The target is a DUF559 domain-containing protein from the Terrabacteria group.

Target sequence: MYPGVYAPRQHNLTLRDRTIGAWLWSGRRAVIAGVAASALHGAQWIDDDAAIEVVWCNTRPPRGLVARDEVLADDEVTRVSGLPVTTLARTAYDLGRHLPRGQAVARLDALLRATPFSTADVLLLARRYPGARGVRRLRAVLPVVDAGAASPRETWLRLLLIDAGFPTPSTQIPVQKDWRLIAMLDMGWEKYQVAAEYDGDQHRTDRRRYAHDQRRLRTLAQLGWLIIRVIAEDRSEEVIARVRNALLTRGWCSPKRAAARGVAGPPRGAPAATAHLRPR

Starting minibinder sequence: MKTKEQLFRINIKGLPIYAYKRDDGKYYIRLKAIKQEIIFEFDSQEEMFKFLLKLREIIRENYDPELDPDEQLEKIAEKLGVKPYKRKRIKR

Co-folded model of the target and the binder:
């Protein structure tokens, strides 16, 4: 625990326990911010040992606590469970500014999945504080945030595919048979019936879940879906190649002309030339 | 009285969508924003799923990042010919 704050055993402390401890350490004056604030707003996938960020003028925070001496307007603070915390818009603004791109998008995906917030309000904060550190990064990450990502691994995979130049995949694709939901695909392209899914290792340790998953995959194949299953051990280049081959097989036209010119903007959507050959 | 079976939840462009069945034998889609929501009722699972697919397309085609979630919901409601209504309680 922080100096002056007592706890029986530190290895048992939750993120919430440490968040309360940071607030008490500040004499109840700091405002909870960053990843800890997003957790208070309901965001998932935050480790219990993550650093606790607060907005407060202090140059010597204890280990595990980050104190940020930043301007914080009254309308950027709210209360959650009795704790002063940055609003949804300010929390998103800070996450997008302070974190590397991949982490920023993952945290923003998780926050948006937990509760709706206005990206317009986030951009208004960027205008309120001109010259704030990290605002260019914030503006770059907001357009690729997608609340359909159910975990940081799905965010990672989605960004990998976007950065490889594929059309932006849709997330949470429902697949039905006889009008019953049989799968919710992580991400993919309905137009081509191609999907990519991140497969955690829980299926490898549970025989019943493994058998169910295999039946699900057979049904998806019978319905015409090409599913690219990605595991932690896969190389990024291999994943990209598998997705490219699947999309090409389904009639997607690669934007190689834009890439061959060297300085390409974001790829346009797949050309419609092969899509109009499909029956509706 | 509050007997419903949640079938799934998805999020499209920051708008949560809940699909559920109630003990009246009917199926529902609830599209939420911050202060407002729309609830759609269907006699069958087939009608609900057909509507879900259409709703996903309409949200994506009419998404405007300059709108807040309630304004975005109002735009979607207009395209569907319905009116959103204010939520009575806050799930927060």
């Amino acid at each position: 625990m922080y100096p002056g704050v007592y706890a029986p055993r530190q290895h048992n402390l939750t993120l919430r326990d440490r968040t309360i401890g940071a607030w008490l350490w500040s004499g109840r004056r700091a405002v909870i911010a960053g990843v800890a604030a997003s957790a208070l707003h309901g965001a998932q996938w935050i480790d219990d040992d993550a650093a606790i960020e607060v907005v407060w003028c202090n140059t010597r925070p204890p280990r595990g606590l980050v104190a940020r001496d930043e301007v914080l307007a009254d309308d950027e603070v709210t209360r959650v469970s009795g704790l002063p915390v940055t609003t949804l818009a300010r929390t998103a603004y800070d996450l997008g500014r302070h974190l590397p791109r991949g982490q920023a998008v993952a945290r923003l995906d998780a926050l948006l999945r937990a509760t709706p917030f206005s990206t317009a309000d986030v951009l208004l904060l960027a205008r309120r504080y001109p010259g704030a550190r990290g605002v260019r990064r914030l503006r770059a990450v907001l357009p690729v945030v997608d609340a359909g990502a159910a975990s940081p691994r799905e965010t990672w995979l989605r960004l990998l595919l976007i950065d490889a130049g594929f059309p932006t995949p849709s997330t949470q694709i429902p697949v039905q048979k006889d009008w019953r939901l049989i799968a919710m695909l992580d991400m993919g392209w309905e137009k081509y019936q191609v999907a990519a899914e991140y497969d955690g290792d829980q299926h490898r340790t549970d025989r019943r879940r493994y058998a169910h998953d295999q039946r699900r995959l057979r049904t998806l194949a019978q319905l015409g879906w090409l599913i690219i299953r990605v595991i932690a051990e896969d190389r990024s280049e291999e994943v990209i190649a598998r997705v490219r081959n699947a999309l090409l097989t389904r009639g997607w036209c690669s934007p190689k002309r834009a890439a061959a010119r060297g300085v390409a903007g974001p790829p346009r959507g797949a050309p419609a030339a092969t899509a109009h050959l499909r029956p509706r | 009285m509050k007997t419903k079976e949640q079938l799934f939840r998805i999020n499209i462009k920051g708008l949560p969508i809940y699909a559920y069945k109630r003990d009246d034998g009917k199926y529902y889609i609830r599209l939420k924003a911050i202060k407002q929501e729309i609830i759609f009722e269907f006699d069958s699972q087939e009608e609900m799923f057909k509507f879900l697919l259409k709703l996903r397309e309409i949200i994506r085609e009419n998404y405007d990042p300059e709108l807040d979630p309630d304004e975005q919901l109002e735009k979607i409601a207009e395209k569907l010919g319905v009116k959103p209504y204010k939520r009575k309680r806050i799930k927060r």

All structures and outcomes here are computed predictions, untested by experiment.

Round 1 makes the changes G14->W/E46->L/R56->F in the starting binder, the first reference. Loop residue G14 grazes target L112 and P116; on the first helix, E46 rests against target W179, while R56 lies on target P174 and forms a salt bridge with E190. Following these changes, predicted binding is greatly reduced. The variant cannot be placed reliably on the target, so its contacts cannot show which change is responsible.

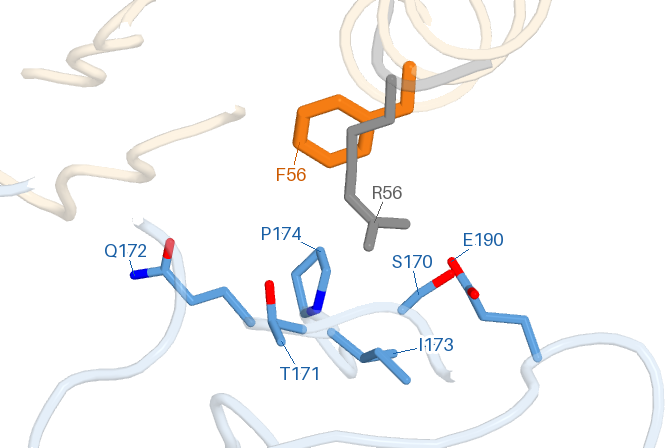
R56->F overlaid on the reference pose near target P174 and E190, with the old side chain gray, the new one orange and target residues blue. Dashes in these pictures mark polar contacts in a single prediction; some don't hold up in repeat predictions, and the text doesn't count them.

Round 2 tries I34->Q/Q45->E. Loop residue I34 only brushes target P116, and Q45, on the first helix, hydrogen-bonds to the backbone of target W179. The modelled mutant looks like an improvement and becomes the reference. Q34 now sits against target P116 and hydrogen-bonds to its backbone, while E45 forms a salt bridge with target R180. Either polar pairing may explain the gain, which comes despite binder F8 leaving target M184.

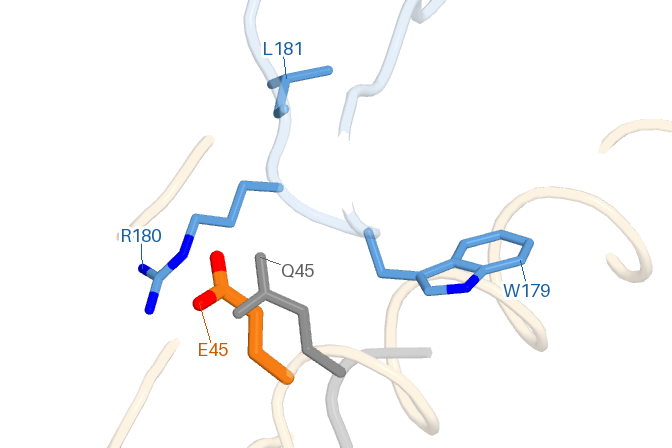
Q45->E beside target W179, R180 and L181.

Round 3 introduces Q34->R/E46->D, replacing the glutamine bonded to target P116 and the glutamate against target W179. The prediction: a worse binder. R34 keeps the P116 contacts and adds a hydrogen bond to target T115, and D46 still meets W179. These contacts do not explain the decline, and an extra hydrogen bond evidently guarantees nothing.

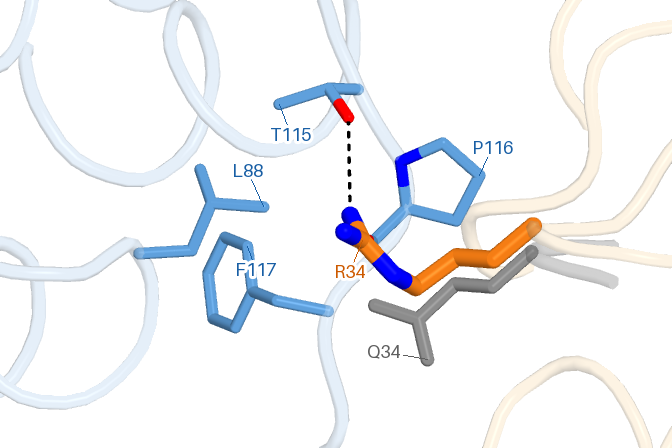
Q34->R beside target T115, P116 and F117.

Round 4 alters the first helix with L53->V/R60->E. L53 leans on target P174, while R60 hydrogen-bonds to target S170 and pairs with E190. Were the binder to take on both changes, the expected result would be a large loss of binding. Neither new residue holds a steady contact, and binder R56 also loses target P174 and E190. Valine is probably too short to reach the proline, and glutamate may be repelled by E190, but the two effects cannot be separated.

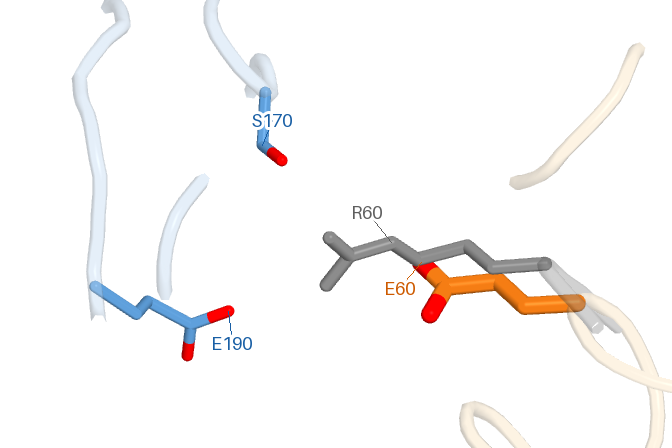
R60->E near target S170 and E190.

Round 5 combines E45->Q/R56->Y/P65->F. E45 pairs with target R180, R56 engages target P174 and E190, and loop residue P65 skims target T119 and A120. The combination yields a binder predicted to grip about as firmly as the reference, which stays in place. The salt bridges to R180 and E190 disappear. In exchange, Y56 lies against target I173 and P174 and bonds to the T171 backbone, F65 meets target T119, L142 and P143, and binder R60 pairs with target D146. Gains and losses plausibly cancel.

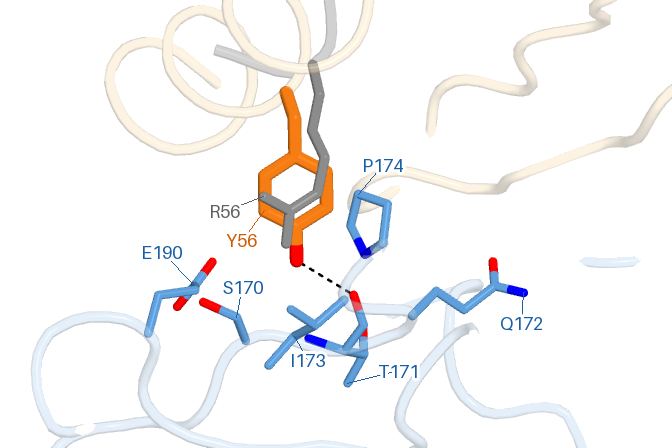
R56->Y beside target T171, I173, P174 and E190.

Round 6 makes the single change I10->E on the first strand, where isoleucine nestles against target Q172 and M184. Compared with the reference, this is predicted to reduce affinity sharply. No dependable bound arrangement emerges. The position probably needs a nonpolar side chain, since burying a carboxylate without a countercharge is costly.

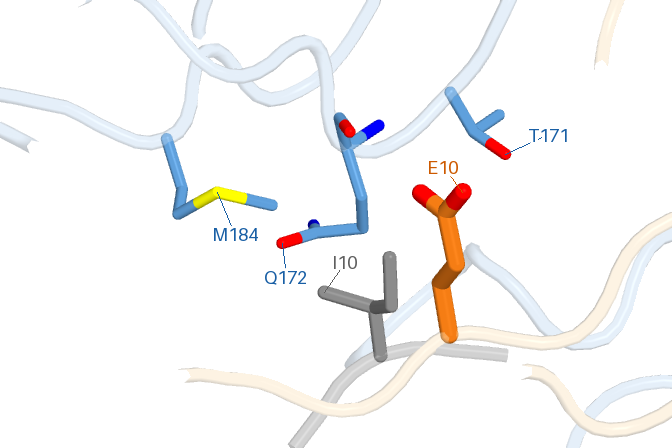
I10->E near target Q172 and M184.

Round 7 tests A33->F, at a loop position in light contact with target P116. Following this change, computed binding is essentially unaltered, and the reference keeps alanine. The ring makes no more of P116 than the methyl group does, suggesting that the added bulk finds little to cover. Elsewhere, binder P65 gains a backbone hydrogen bond with target T119, while binder Q34 loses its bond to P116.

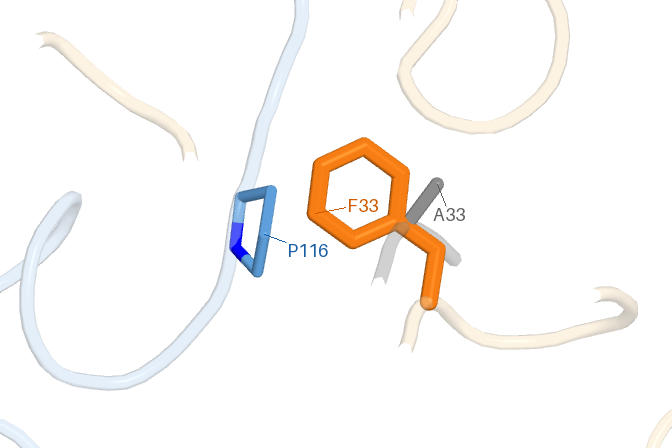
A33->F beside target P116.

Round 8 returns to the first strand with N11->L. The asparagine touches target A147, and its backbone hydrogen-bonds to target Q172. In the prediction, this mutant looks like a long step backward. Leucine retains both contacts and adds target R113, although binder P16 slips off target P116. That scarcely accounts for so large a fall; the site may prefer a small polar amide.

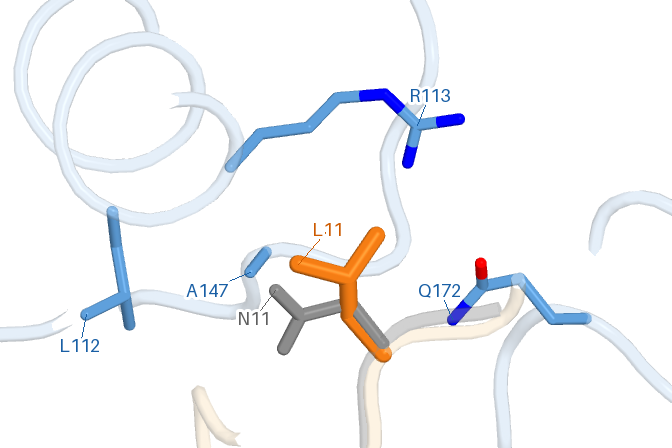
N11->L among target R113, A147 and Q172.

Round 9 applies R9->G/Q34->L/L53->F. R9, on the first strand, hydrogen-bonds to the backbone of target R113, Q34 does likewise with target P116, and L53 touches target P174. The computed verdict: a far worse binder. Both hydrogen bonds vanish, as does the one from binder N11 to target Q172, though F53 reaches target Q176 as well as P174. Glycine may loosen the strand, and leucine lacks a hydrogen-bonding side chain, but no single change can be blamed.

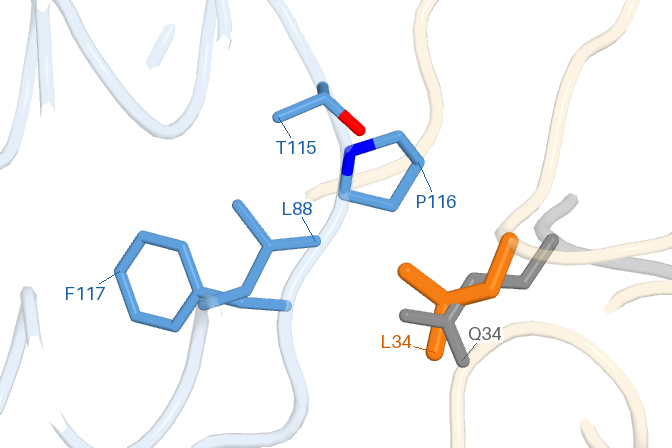
Q34->L beside target T115, P116 and F117.

Round 10 makes F49->V on the first helix, where the ring contacts target Q176, W179 and L181. Were the binder to adopt valine, the predicted result would be improved binding, so this variant becomes the reference. V49 keeps Q176 and W179 and gives up L181. The contacts alone do not explain the gain; perhaps a smaller side chain lets the helix settle more comfortably.

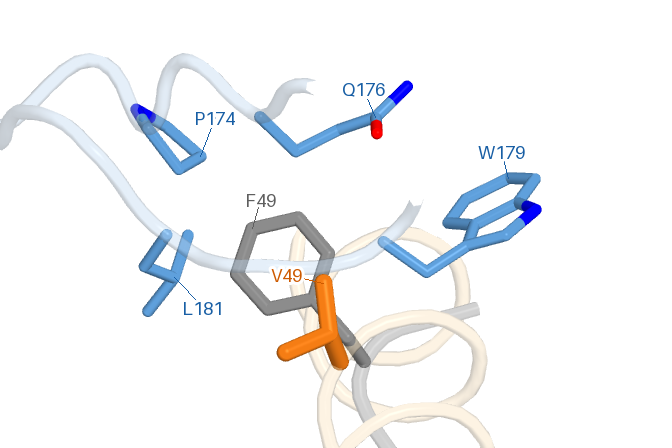
F49->V among target Q176, W179 and L181.

Round 11 pairs A33->W/E57->Y. A33 grazes target P116, and E57, on the first helix, sits near the like charge of target E190. The pair yields a binder expected to grip less firmly than the reference. W33 still only skims P116, and Y57 finds no lasting partner. Removing an apparent repulsion is therefore insufficient here, and the contacts leave the loss unexplained.

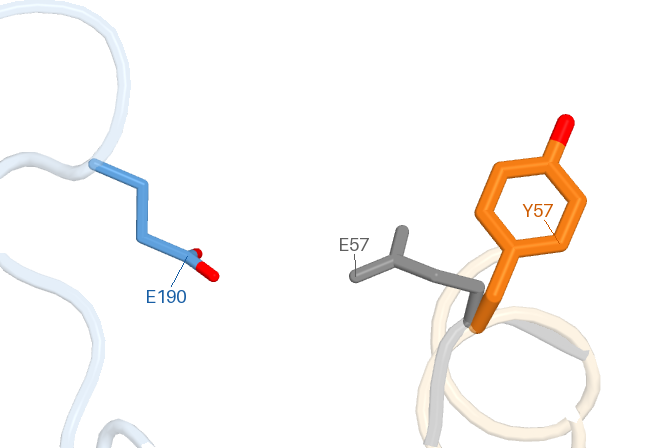
E57->Y near target E190.

Round 12 examines P69->I on the second helix, where proline fits against target P116, F117 and S118. Relative to the reference, the change is predicted to lower affinity. Isoleucine retains only P116, suggesting that the compact proline ring matches this target loop better than a branched chain does.

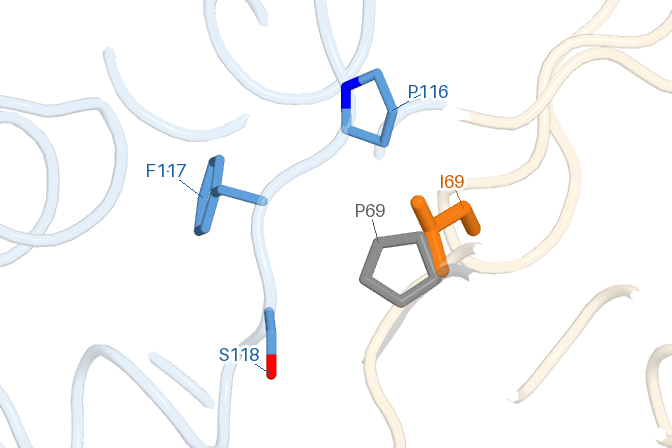
P69->I beside target P116, F117 and S118.

Round 13 introduces E46->W/V49->W/R60->S. E46 and V49 both touch target W179, V49 also meets target Q176, and R60 bonds to target S170 and E190. Following these changes, modelled binding falls steeply. The variant has no trustworthy placement on the target. Two tryptophans may crowd the W179 region, and serine cannot supply arginine's salt bridge, but both explanations are conjecture.

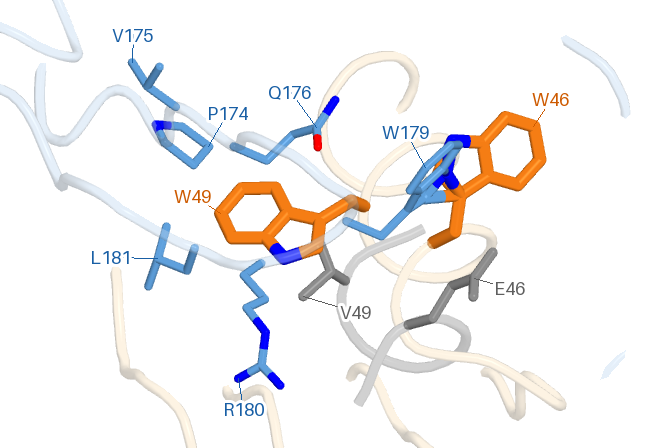
V49->W and E46->W near target Q176, W179 and L181.

Round 14 tries E45->G/E46->K/P69->I. In the reference, E45 lies against target R180, E46 against target W179, and P69 against target P116 through S118. The mutant looks like a step backward in predicted binding. G45 merely brushes W179, K46 maintains contact with it, and I69 again holds only P116. Since P69->I is unfavorable alone, it may suffice to explain this result.

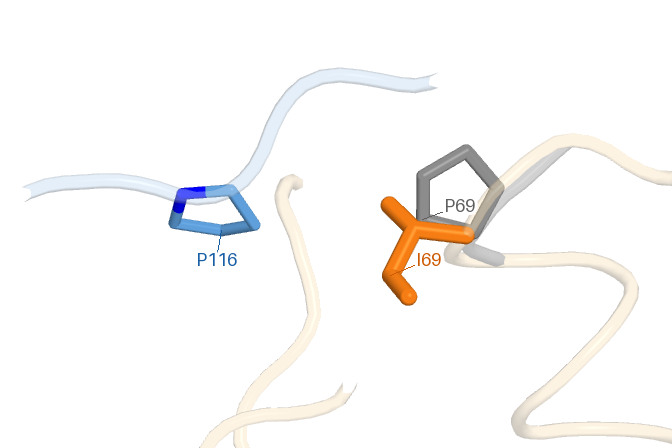
P69->I beside target P116, with the old binder overlaid on the new pose.

Round 15 combines K32->W/E46->K/L53->F. K32, on the third strand, has no stable target contact, while E46 touches target W179 and L53 touches target P174. The prediction: a better binder, which becomes the reference. F53 spreads across target P174, V175, Q176 and W179, K46 stays on W179, and W32 just reaches target P116. Binder R9 loses its bond to target R113, and binder E57 no longer sits close to target E190. The broader aromatic contact is a plausible cause, although L53->F is not tested alone and also appears in the much poorer variant of round 9.

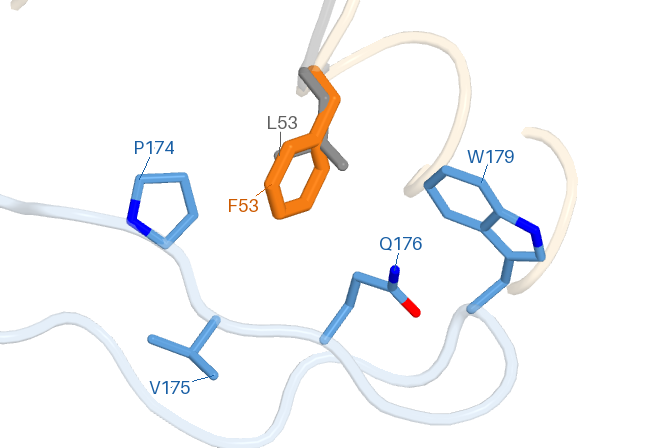
L53->F against target P174, V175, Q176 and W179.

Round 16 makes L52->W/P69->I. L52, on the first helix, lightly touches target P174, L181 and M184, and P69 covers target P116 through S118. Were the binder to accept this pair, the expected result would be a severe loss of binding. W52 settles on P174 alone, and I69 once more keeps only P116. The fall exceeds that in round 12, hinting that tryptophan fits poorly, though the reference has changed in between.

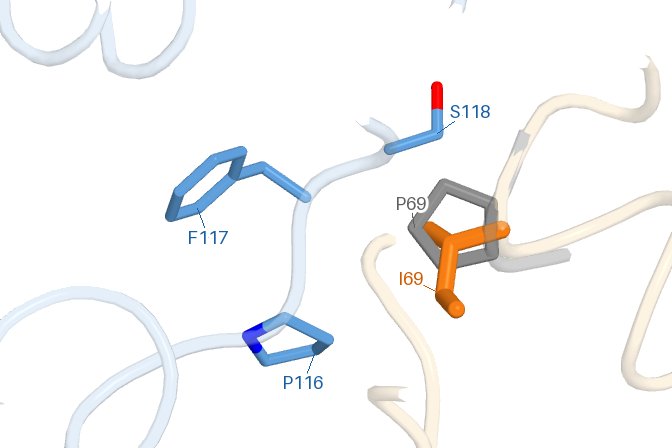
P69->I near target P116, F117 and S118.

The best design is the reference from round 15, which carries K32->W/I34->Q/Q45->E/E46->K/F49->V/L53->F. It is predicted to bind far better than the starting design, and its interface is modelled with confidence.

Final sequence: MKTKEQLFRINIKGLPIYAYKRDDGKYYIRLWAQKQEIIFEFDSEKEMVKFLFKLREIIRENYDPELDPDEQLEKIAEKLGVKPYKRKRIKR

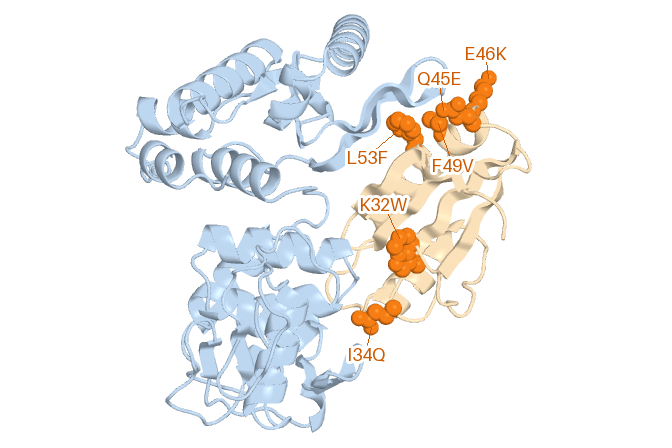
The final complex, with the target pale blue, the binder pale orange and side chains that differ from the start as orange spheres.

Against this target, the predictions favor a binder that covers the surface from Q172 to M184 with closely fitted, largely nonpolar side chains. On the binder's first strand, F8 and I10 meet target L181, M184 and Q172, while N11 touches target A147 and makes a backbone hydrogen bond to Q172. On the first helix, the favored arrangement is a small valine at 49 and a phenylalanine at 53, joined around target W179 by binder K46 and K50. Complementary charges flank this patch, with binder E45 facing target R180 and binder R56 and R60 facing target E190, although other contacts appear able to compensate for those bridges. At the target's P116 loop, the predictions favor binder prolines at 16 and 69 and a glutamine at 34 that bonds to the target backbone.

The clearest things to avoid in the binder are glutamate at 10, leucine at 11 and isoleucine at 69, each unfavorable by itself. Combined changes also caution, less conclusively, against glycine at 9, tryptophan at 14, 49 or 52, valine at 53 and removal of the arginine at 60. An aromatic ring at 33 brings no predicted benefit.